The target is an SMI1 / KNR4 family protein from Exiguobacterium.

Target sequence: MEWILSKPLESEENIRDYEQKYGIELPSRLIALIREHNGGRPRPNVFDTRVTKERVAKSLLSFNPSSIDNIWDTTANMRQRLPHDYYPFMIDQFGNYICLYYDPLLDVPAVVFWDEEAQTEEEITSSFDEYLDVFYEPVI

Starting minibinder sequence: DEERELVREILAVALDPETRDSPPQRRKLRELNKRLPHSEVVKRVFRFVVNKADELADAPDREAVIEEIADAFAR

Predicted structure:
């Protein structure tokens, strides 16, 4: 698993500030990934949801507020449209999001795909750690 | 043909440095994605542009590169 085109994180405080603002705990491996590869693009980058094959991840949302695809603006916009259980952390080429889903009945957040045009959710994995294992090289 | 023309349009939008990584670009890509929803060629083109956009956007003759790539996918 490689991450390319990362944008240096401007401040470690951005991660803590995000968690405090929304009252959540981000997965430890996501925090580590943000520290090393903020805004980075995964390689391989193809994954399946429960219902759709060959979805493509583009990049992590950046924790730098100045970035075009930053997590701050994205989360604020999403909370206007969705229950506050959803927290985006990746974007695809169409402007759909891969999100953490916080259910108070579960120990860790699940990972889901949010289709912006259809306004529908697709399950991916039960945890972020599992999500890092689902990427594969498609046949071209 | 319709499939080749769509592939060319996708490449032109995805590789345009003026709109790269912008909400207008993503909207256009969504509209193009609807036109031949069962084409495996079109699906492969969308994966290709995500992987290659930064590399190809600065190419000296982008129009010719787009045509060459469109021909390769249309085979």
């Amino acid at each position: 698993m490689e991450w390319i085109l990362s944008k240096p994180l401007e401040s470690e405080e951005n991660i803590r500030d995000y968690e405090q603002k929304y009252g959540i705990e981000l997965p430890s491996r996501l925090i580590a990934l943000i520290r090393e590869h903020n805004g980075g693009r995964p390689r391989p980058n193809v994954f399946d949801t429960r219902v759709t094959k060959e979805r493509v991840a583009k990049s992590l949302l950046s924790f730098n507020p100045s970035s075009i695809d930053n997590i701050w603006d994205t989360t604020a916009n999403m909370r206007q449209r969705l229950p506050h259980d959803y927290y985006p952390f990746m974007i695809d080429q169409f402007g759909n999001y891969i999100c953490l889903y916080y259910d108070p009945l579960l120990d860790v957040p699940a990972v889901v795909f949010w289709d912006e045009e259809a306004q529908t959710e697709e399950e991916i994995t039960s945890s972020f750690d599992e999500y890092l294992d689902v990427f594969y090289e498609p046949v071209i | 043909d319709e499939e080749r023309e769509l592939v060319r349009e996708i490449l032109a939008v995805a590789l345009d440095p003026e709109t790269r990584d912008s909400p207008p670009q993503r909207r256009k890509l969504r509209e193009l994605n609807k036109r031949l929803p069962h084409s495996e060629v079109v699906k492969r083109v969308f994966r290709f542009v995500v992987n290659k956009a930064d590399e190809l956007a600065d190419a000296p003759d982008r129009e010719a590169v787009i045509e060459e790539i469109a021909d390769a996918f249309a085979r």

All structures and outcomes here are computed predictions, untested by experiment.

If D21Q goes ahead, the starting design, our first baseline, is predicted to be by far the better binder. The binder's loop residue D21 forms a salt bridge with target K58. With neutral glutamine there, no reliable bound arrangement emerges, which suggests that the negative charge helps position the binder.

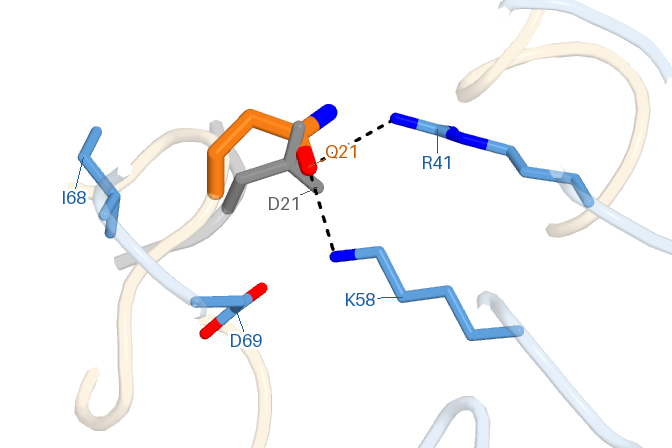
D21Q near target R41, K58 and D69, with the old side chain gray, the new one orange and target residues blue. Here and below, any dashes link polar atoms that lie close in one sampled model; the text follows the consensus of the predictions, so the two can differ.

The R44Y variant's predicted engagement with the target remains about steady. On binder helix 3, arginine only grazes target I140, whereas tyrosine rests against it, and binder F46 gains contact with target Q93. The added contact brings no clear benefit, so R44 stays.

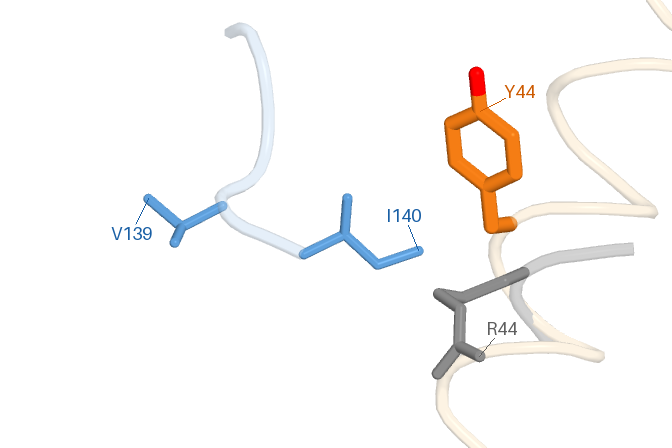
R44Y beside target V139 and I140.

Variant R30D/N51Q leads to a large loss of predicted affinity. In the baseline, R30 on helix 2 lies against target F94 and hydrogen-bonds to its backbone, while N51 on helix 3 touches target R43 and hydrogen-bonds to target N45. The variant cannot be placed with confidence, and either mutation could be responsible.

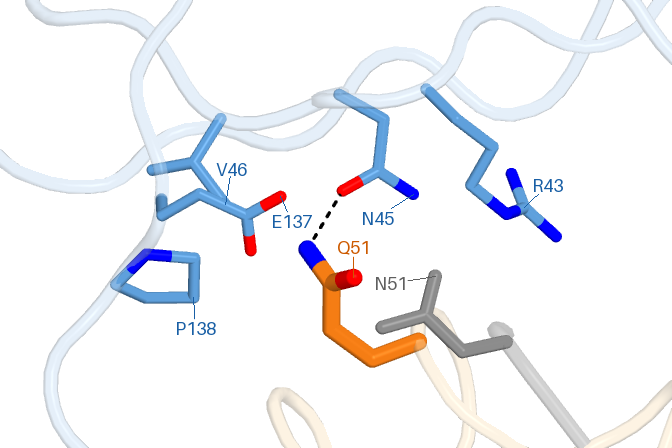
N51Q among target R43, N45 and P138.

Were the binder to take on N33E, the expected result would be much weaker binding. N33 on helix 2 sits against target F94, and the glutamate variant finds no dependable fit. A likely reason is the cost of pulling a charged group out of water to lie beside an aromatic ring.

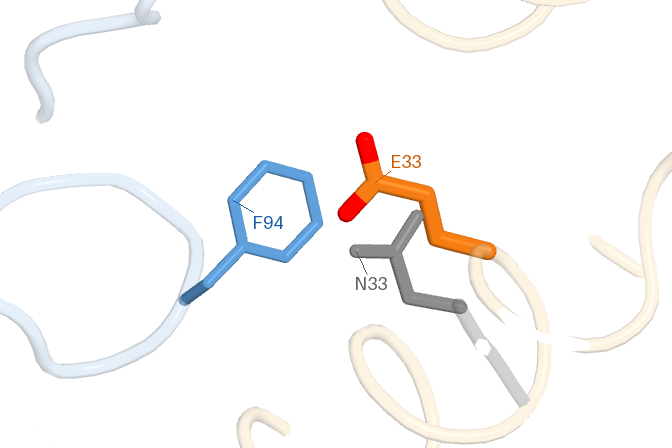
N33E next to target F94.

In terms of predicted binding, R44I is neither a gain nor a loss. Like arginine, isoleucine merely brushes target I140. Three quite different side chains fare alike here, so the position appears tolerant, and the baseline is unchanged.

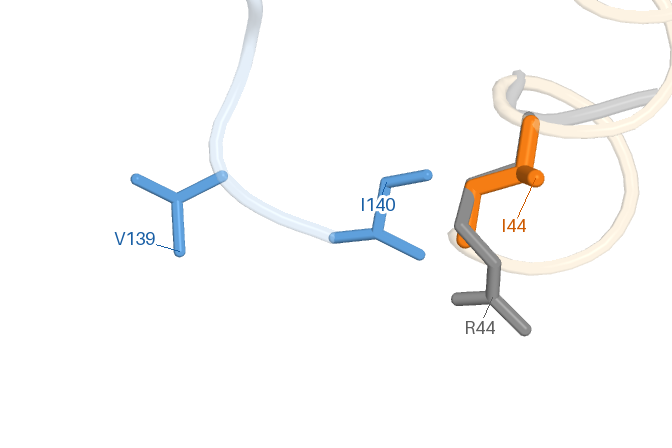
R44I beside target V139 and I140.

For R26K/R30K, the computed verdict is a large loss. Both helix 2 arginines contact target F94, and R26 also touches target I91, Q93 and G95 and pairs with target D69. The lysines keep the charge yet leave the complex uncertain, implying that arginine's shape or hydrogen bonding matters at one or both sites.

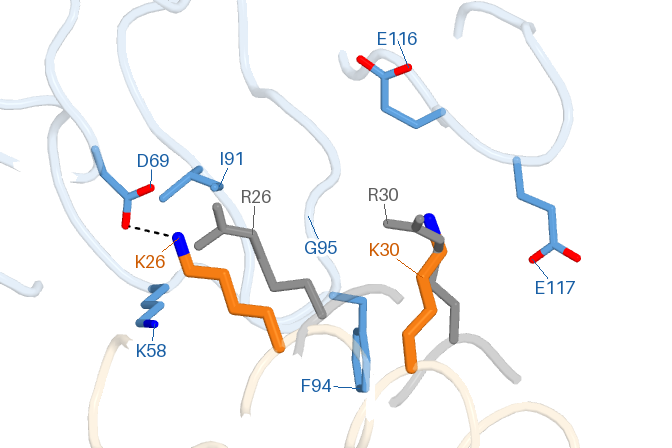
R26K/R30K with target K58, D69, I91 and F94.

If D54P goes ahead, the baseline is predicted to be outperformed. D54 on helix 3 touches target L5 and forms a salt bridge with target R41. Proline keeps only the L5 contact, and binder V50 loses touch with target K58. A nonpolar ring may suit the leucine better, though the contacts alone do not explain the gain. D54P joins the baseline.

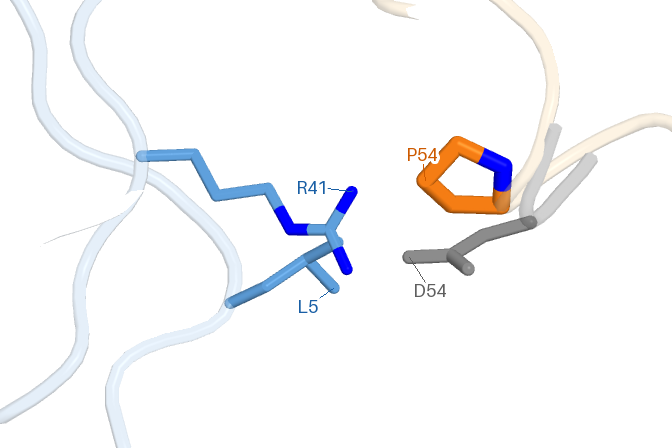
D54P with target L5 and R41.

The V50D variant's modelled engagement with the target fades sharply. V50 on helix 3 nestles against target V56 and Q93, and aspartate leaves no convincing complex. The two side chains are similar in size, so the trouble is probably a charge where nonpolar contact is needed.

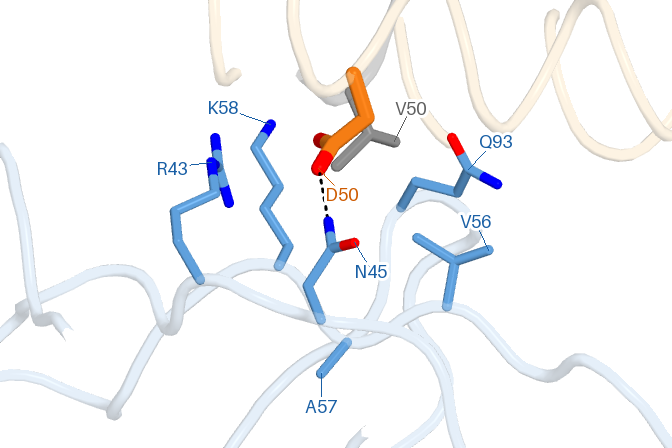
V50D among target V56, K58 and Q93.

Variant L29W brings a loss of predicted affinity. On helix 2, leucine touches target F94, while tryptophan reaches target Q93 as well. Binder V50 gains contacts with target R41 and K58, but binder E40 comes near the like-charged target E54. The bulky ring may shift the binder into a poorer fit, and L29 stays.

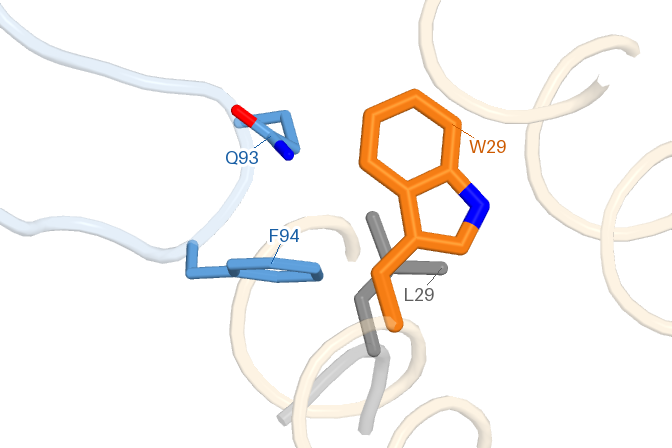
L29W beside target Q93 and F94.

Were the binder to take on R26H/R47L, the result would be an improvement in predicted binding. Histidine gives up R26's salt bridge to target D69, but replaces a like-charge encounter with target K58 by a hydrogen bond and adds contact with target Q93 and G95. On helix 3, leucine trades R47's salt bridge to target E54 for contact with target V46, while still touching V56 and P138 in the same patch. Less repulsion and a better hydrophobic match are both plausible, but their effects cannot be separated. Both mutations enter the baseline.

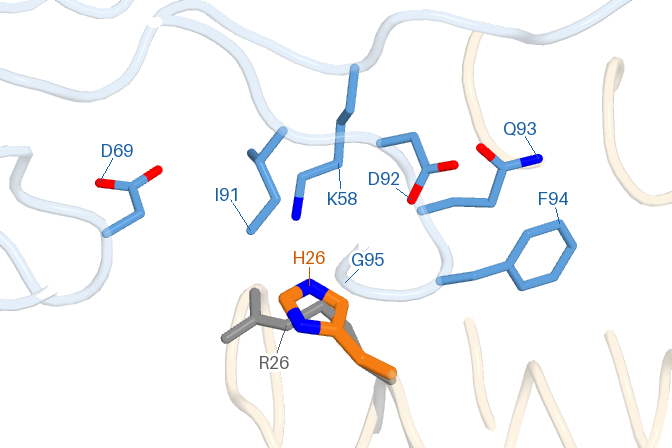
R26H among target K58, D69, I91, Q93 and F94.

In terms of predicted binding, N33I/K34Y is a long step backward from the baseline. On helix 2, it replaces the asparagine against target F94 and removes the lysine that pairs with target E117. The variant has no well-defined placement, and the loss cannot be assigned to one mutation.

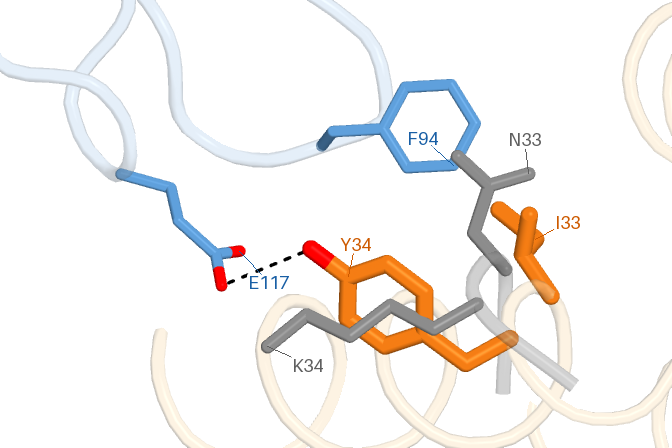
N33I/K34Y with target F94 and E117.

For Q25G, the computed verdict is a loss. Neither residue at this helix 2 position makes lasting contact with the target, and the contacts gained by binder R20, V50 and N51 do not explain the decline. Flexible glycine may destabilize the helix just before binder H26.

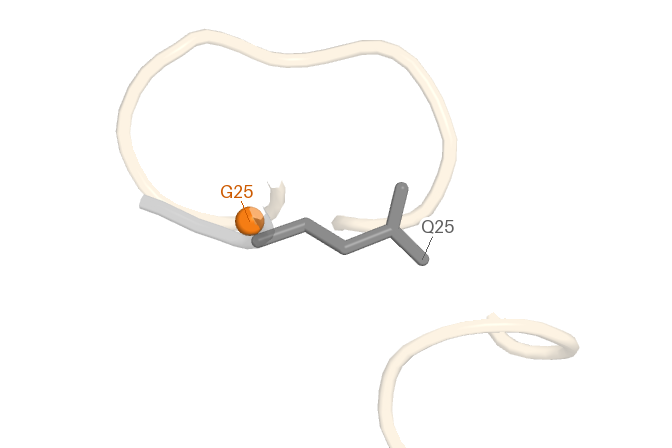
Q25G, with no target residue near enough to be drawn.

If D21Y/N33L goes ahead, the baseline is expected to remain much the better binder. Binder D21 now forms salt bridges with target R41 and K58, which tyrosine cannot reproduce, and leucine removes the amide beside target F94. No reliable complex results. This echoes earlier losses involving both positions without isolating either.

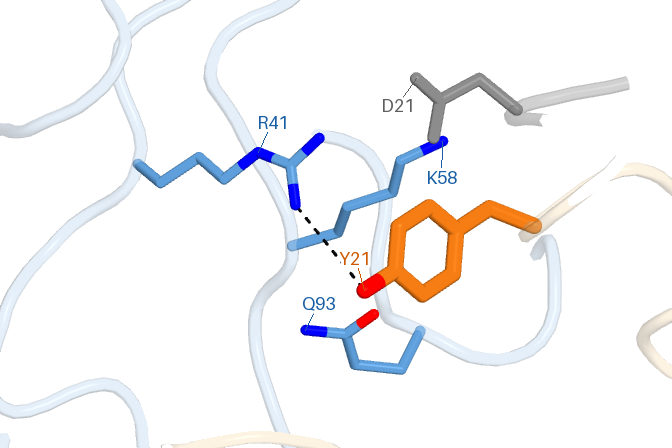
D21Y near target R41, K58 and Q93.

The N51H variant's predicted engagement with the target weakens. Binder N51 makes a backbone hydrogen bond with target R43 and another hydrogen bond with target N45, whereas the larger histidine only skims them. Binder L47 also loses target V46 and V56, so the disturbance seems to spread along helix 3.

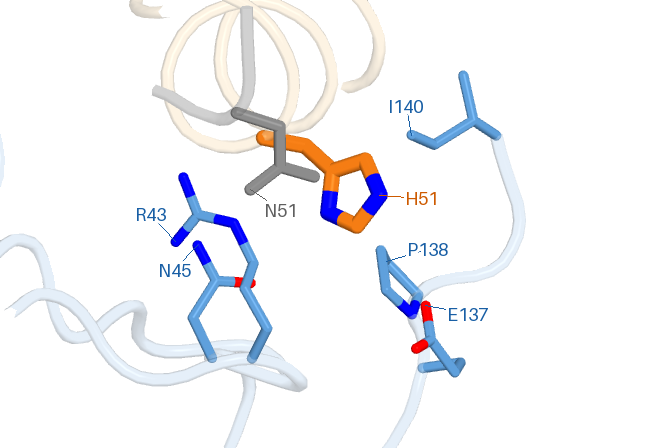
N51H among target R43, N45, E137 and P138.

Variant L29D gives a steep drop in predicted affinity. Leucine's contact with target F94 gives way to an unresolved binding arrangement. Together with L29W, this suggests that the site prefers a medium-sized hydrophobic group and tolerates a negative charge even less than extra bulk.

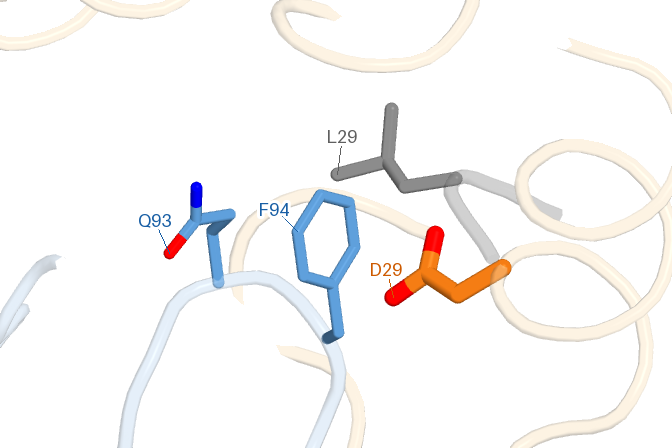
L29D, laid onto the earlier design's pose, beside target Q93 and F94.

Were the binder to take on N51S, the modelled result would be a loss of binding. Serine keeps the backbone hydrogen bond with target R43 but not the bond to target N45, and binder L47 again leaves target V46 and V56. Both a larger and a smaller polar residue fall short, so asparagine's reach probably matters.

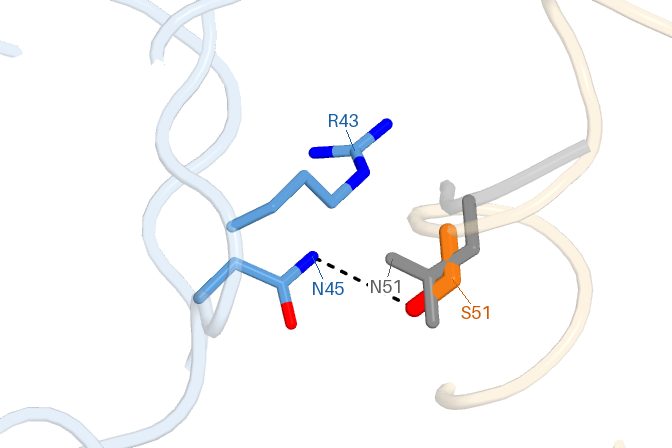
N51S with target R43 and N45.

In terms of predicted binding, L47M is an improvement over the baseline. Methionine keeps leucine's contacts with target V46, V56 and P138 and extends to target E54. Binder F46 gains a backbone hydrogen bond with target Q93, and binder F48 meets target I140. The longer, unbranched side chain may let helix 3 settle more closely. L47M is carried forward.

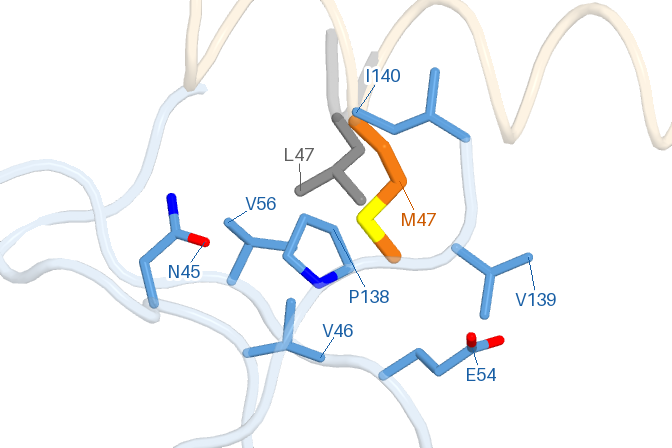
L47M among target V46, E54, V56 and P138.

For F73L, the computed verdict is a large loss. F73 on helix 4 has only a glancing contact with target I140, and leucine has none that persists. Binder K43 also loses its salt bridge to target E54, and binder R44 its contact with target I140. The phenylalanine may therefore act indirectly, by supporting helix 3.

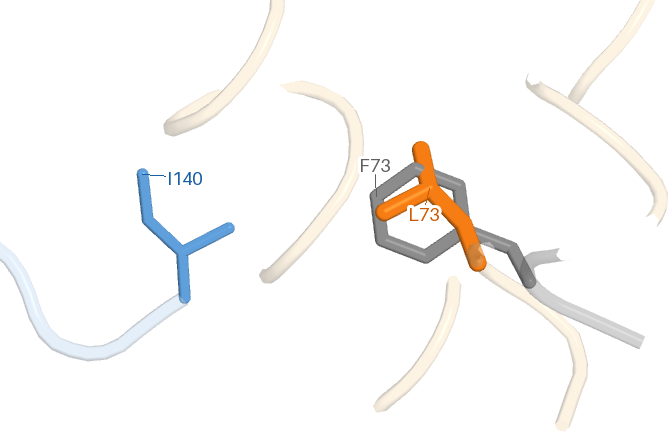
F73L near target I140.

If D21F/M47N goes ahead, the baseline is predicted to bind far better than the variant. Phenylalanine removes the charge facing target R41 and K58, while asparagine replaces the methionine on target V46, V56 and P138 with a short polar group. Either change could explain why no trustworthy complex emerges.

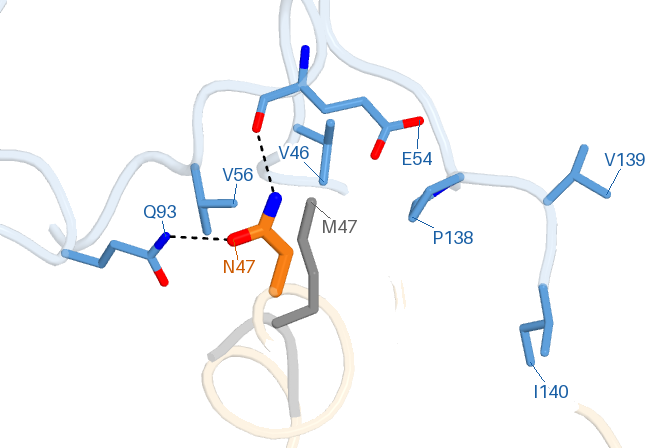
M47N among target V46, E54, V56 and P138.

The best design overall is R26H/R47M/D54P, with position 47 reached by way of leucine. Its interface is modelled with confidence, and it is predicted to bind far better than the starting design.

Final sequence: DEERELVREILAVALDPETRDSPPQHRKLRELNKRLPHSEVVKRVFMFVVNKAPELADAPDREAVIEEIADAFAR

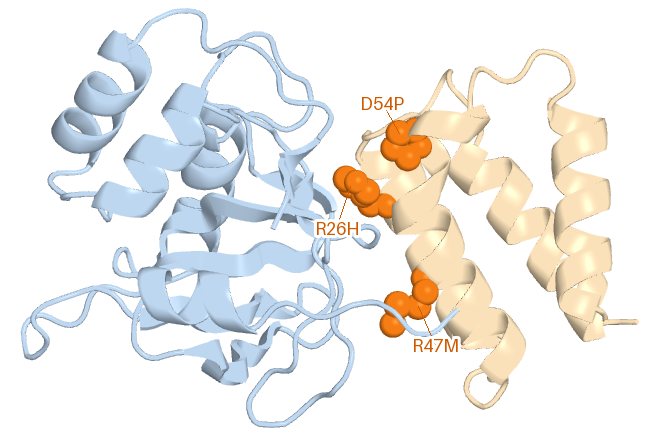
The final complex, with the target pale blue, the binder pale orange and the side chains that differ from the start as orange spheres.

The predictions favor a binder that surrounds target F94 with H26, L29, R30 and N33 from helix 2 and F46 from helix 3. Helix 3 also does best with nonpolar side chains at three sites: M47 against target V46, V56 and P138, V50 against target V56 and Q93, and P54 against target L5.

Among polar contacts, they favor a negative charge at binder position 21, facing target R41 and K58, and an asparagine at 51 that reaches target N45. Binder H26 bonding to target K58, R30 to the backbone of target F94, and K34 to target E117 also belong to the favored design, although these positions are only ever mutated in pairs.

The predictions argue against acidic residues at binder positions 29, 33 and 50, tryptophan at 29, and histidine or serine at 51. Contact alone is a poor guide: some salt bridges prove dispensable and added contact at binder position 44 changes little, while Q25G and F73L weaken predicted binding from sites that have little or no direct contact with the target.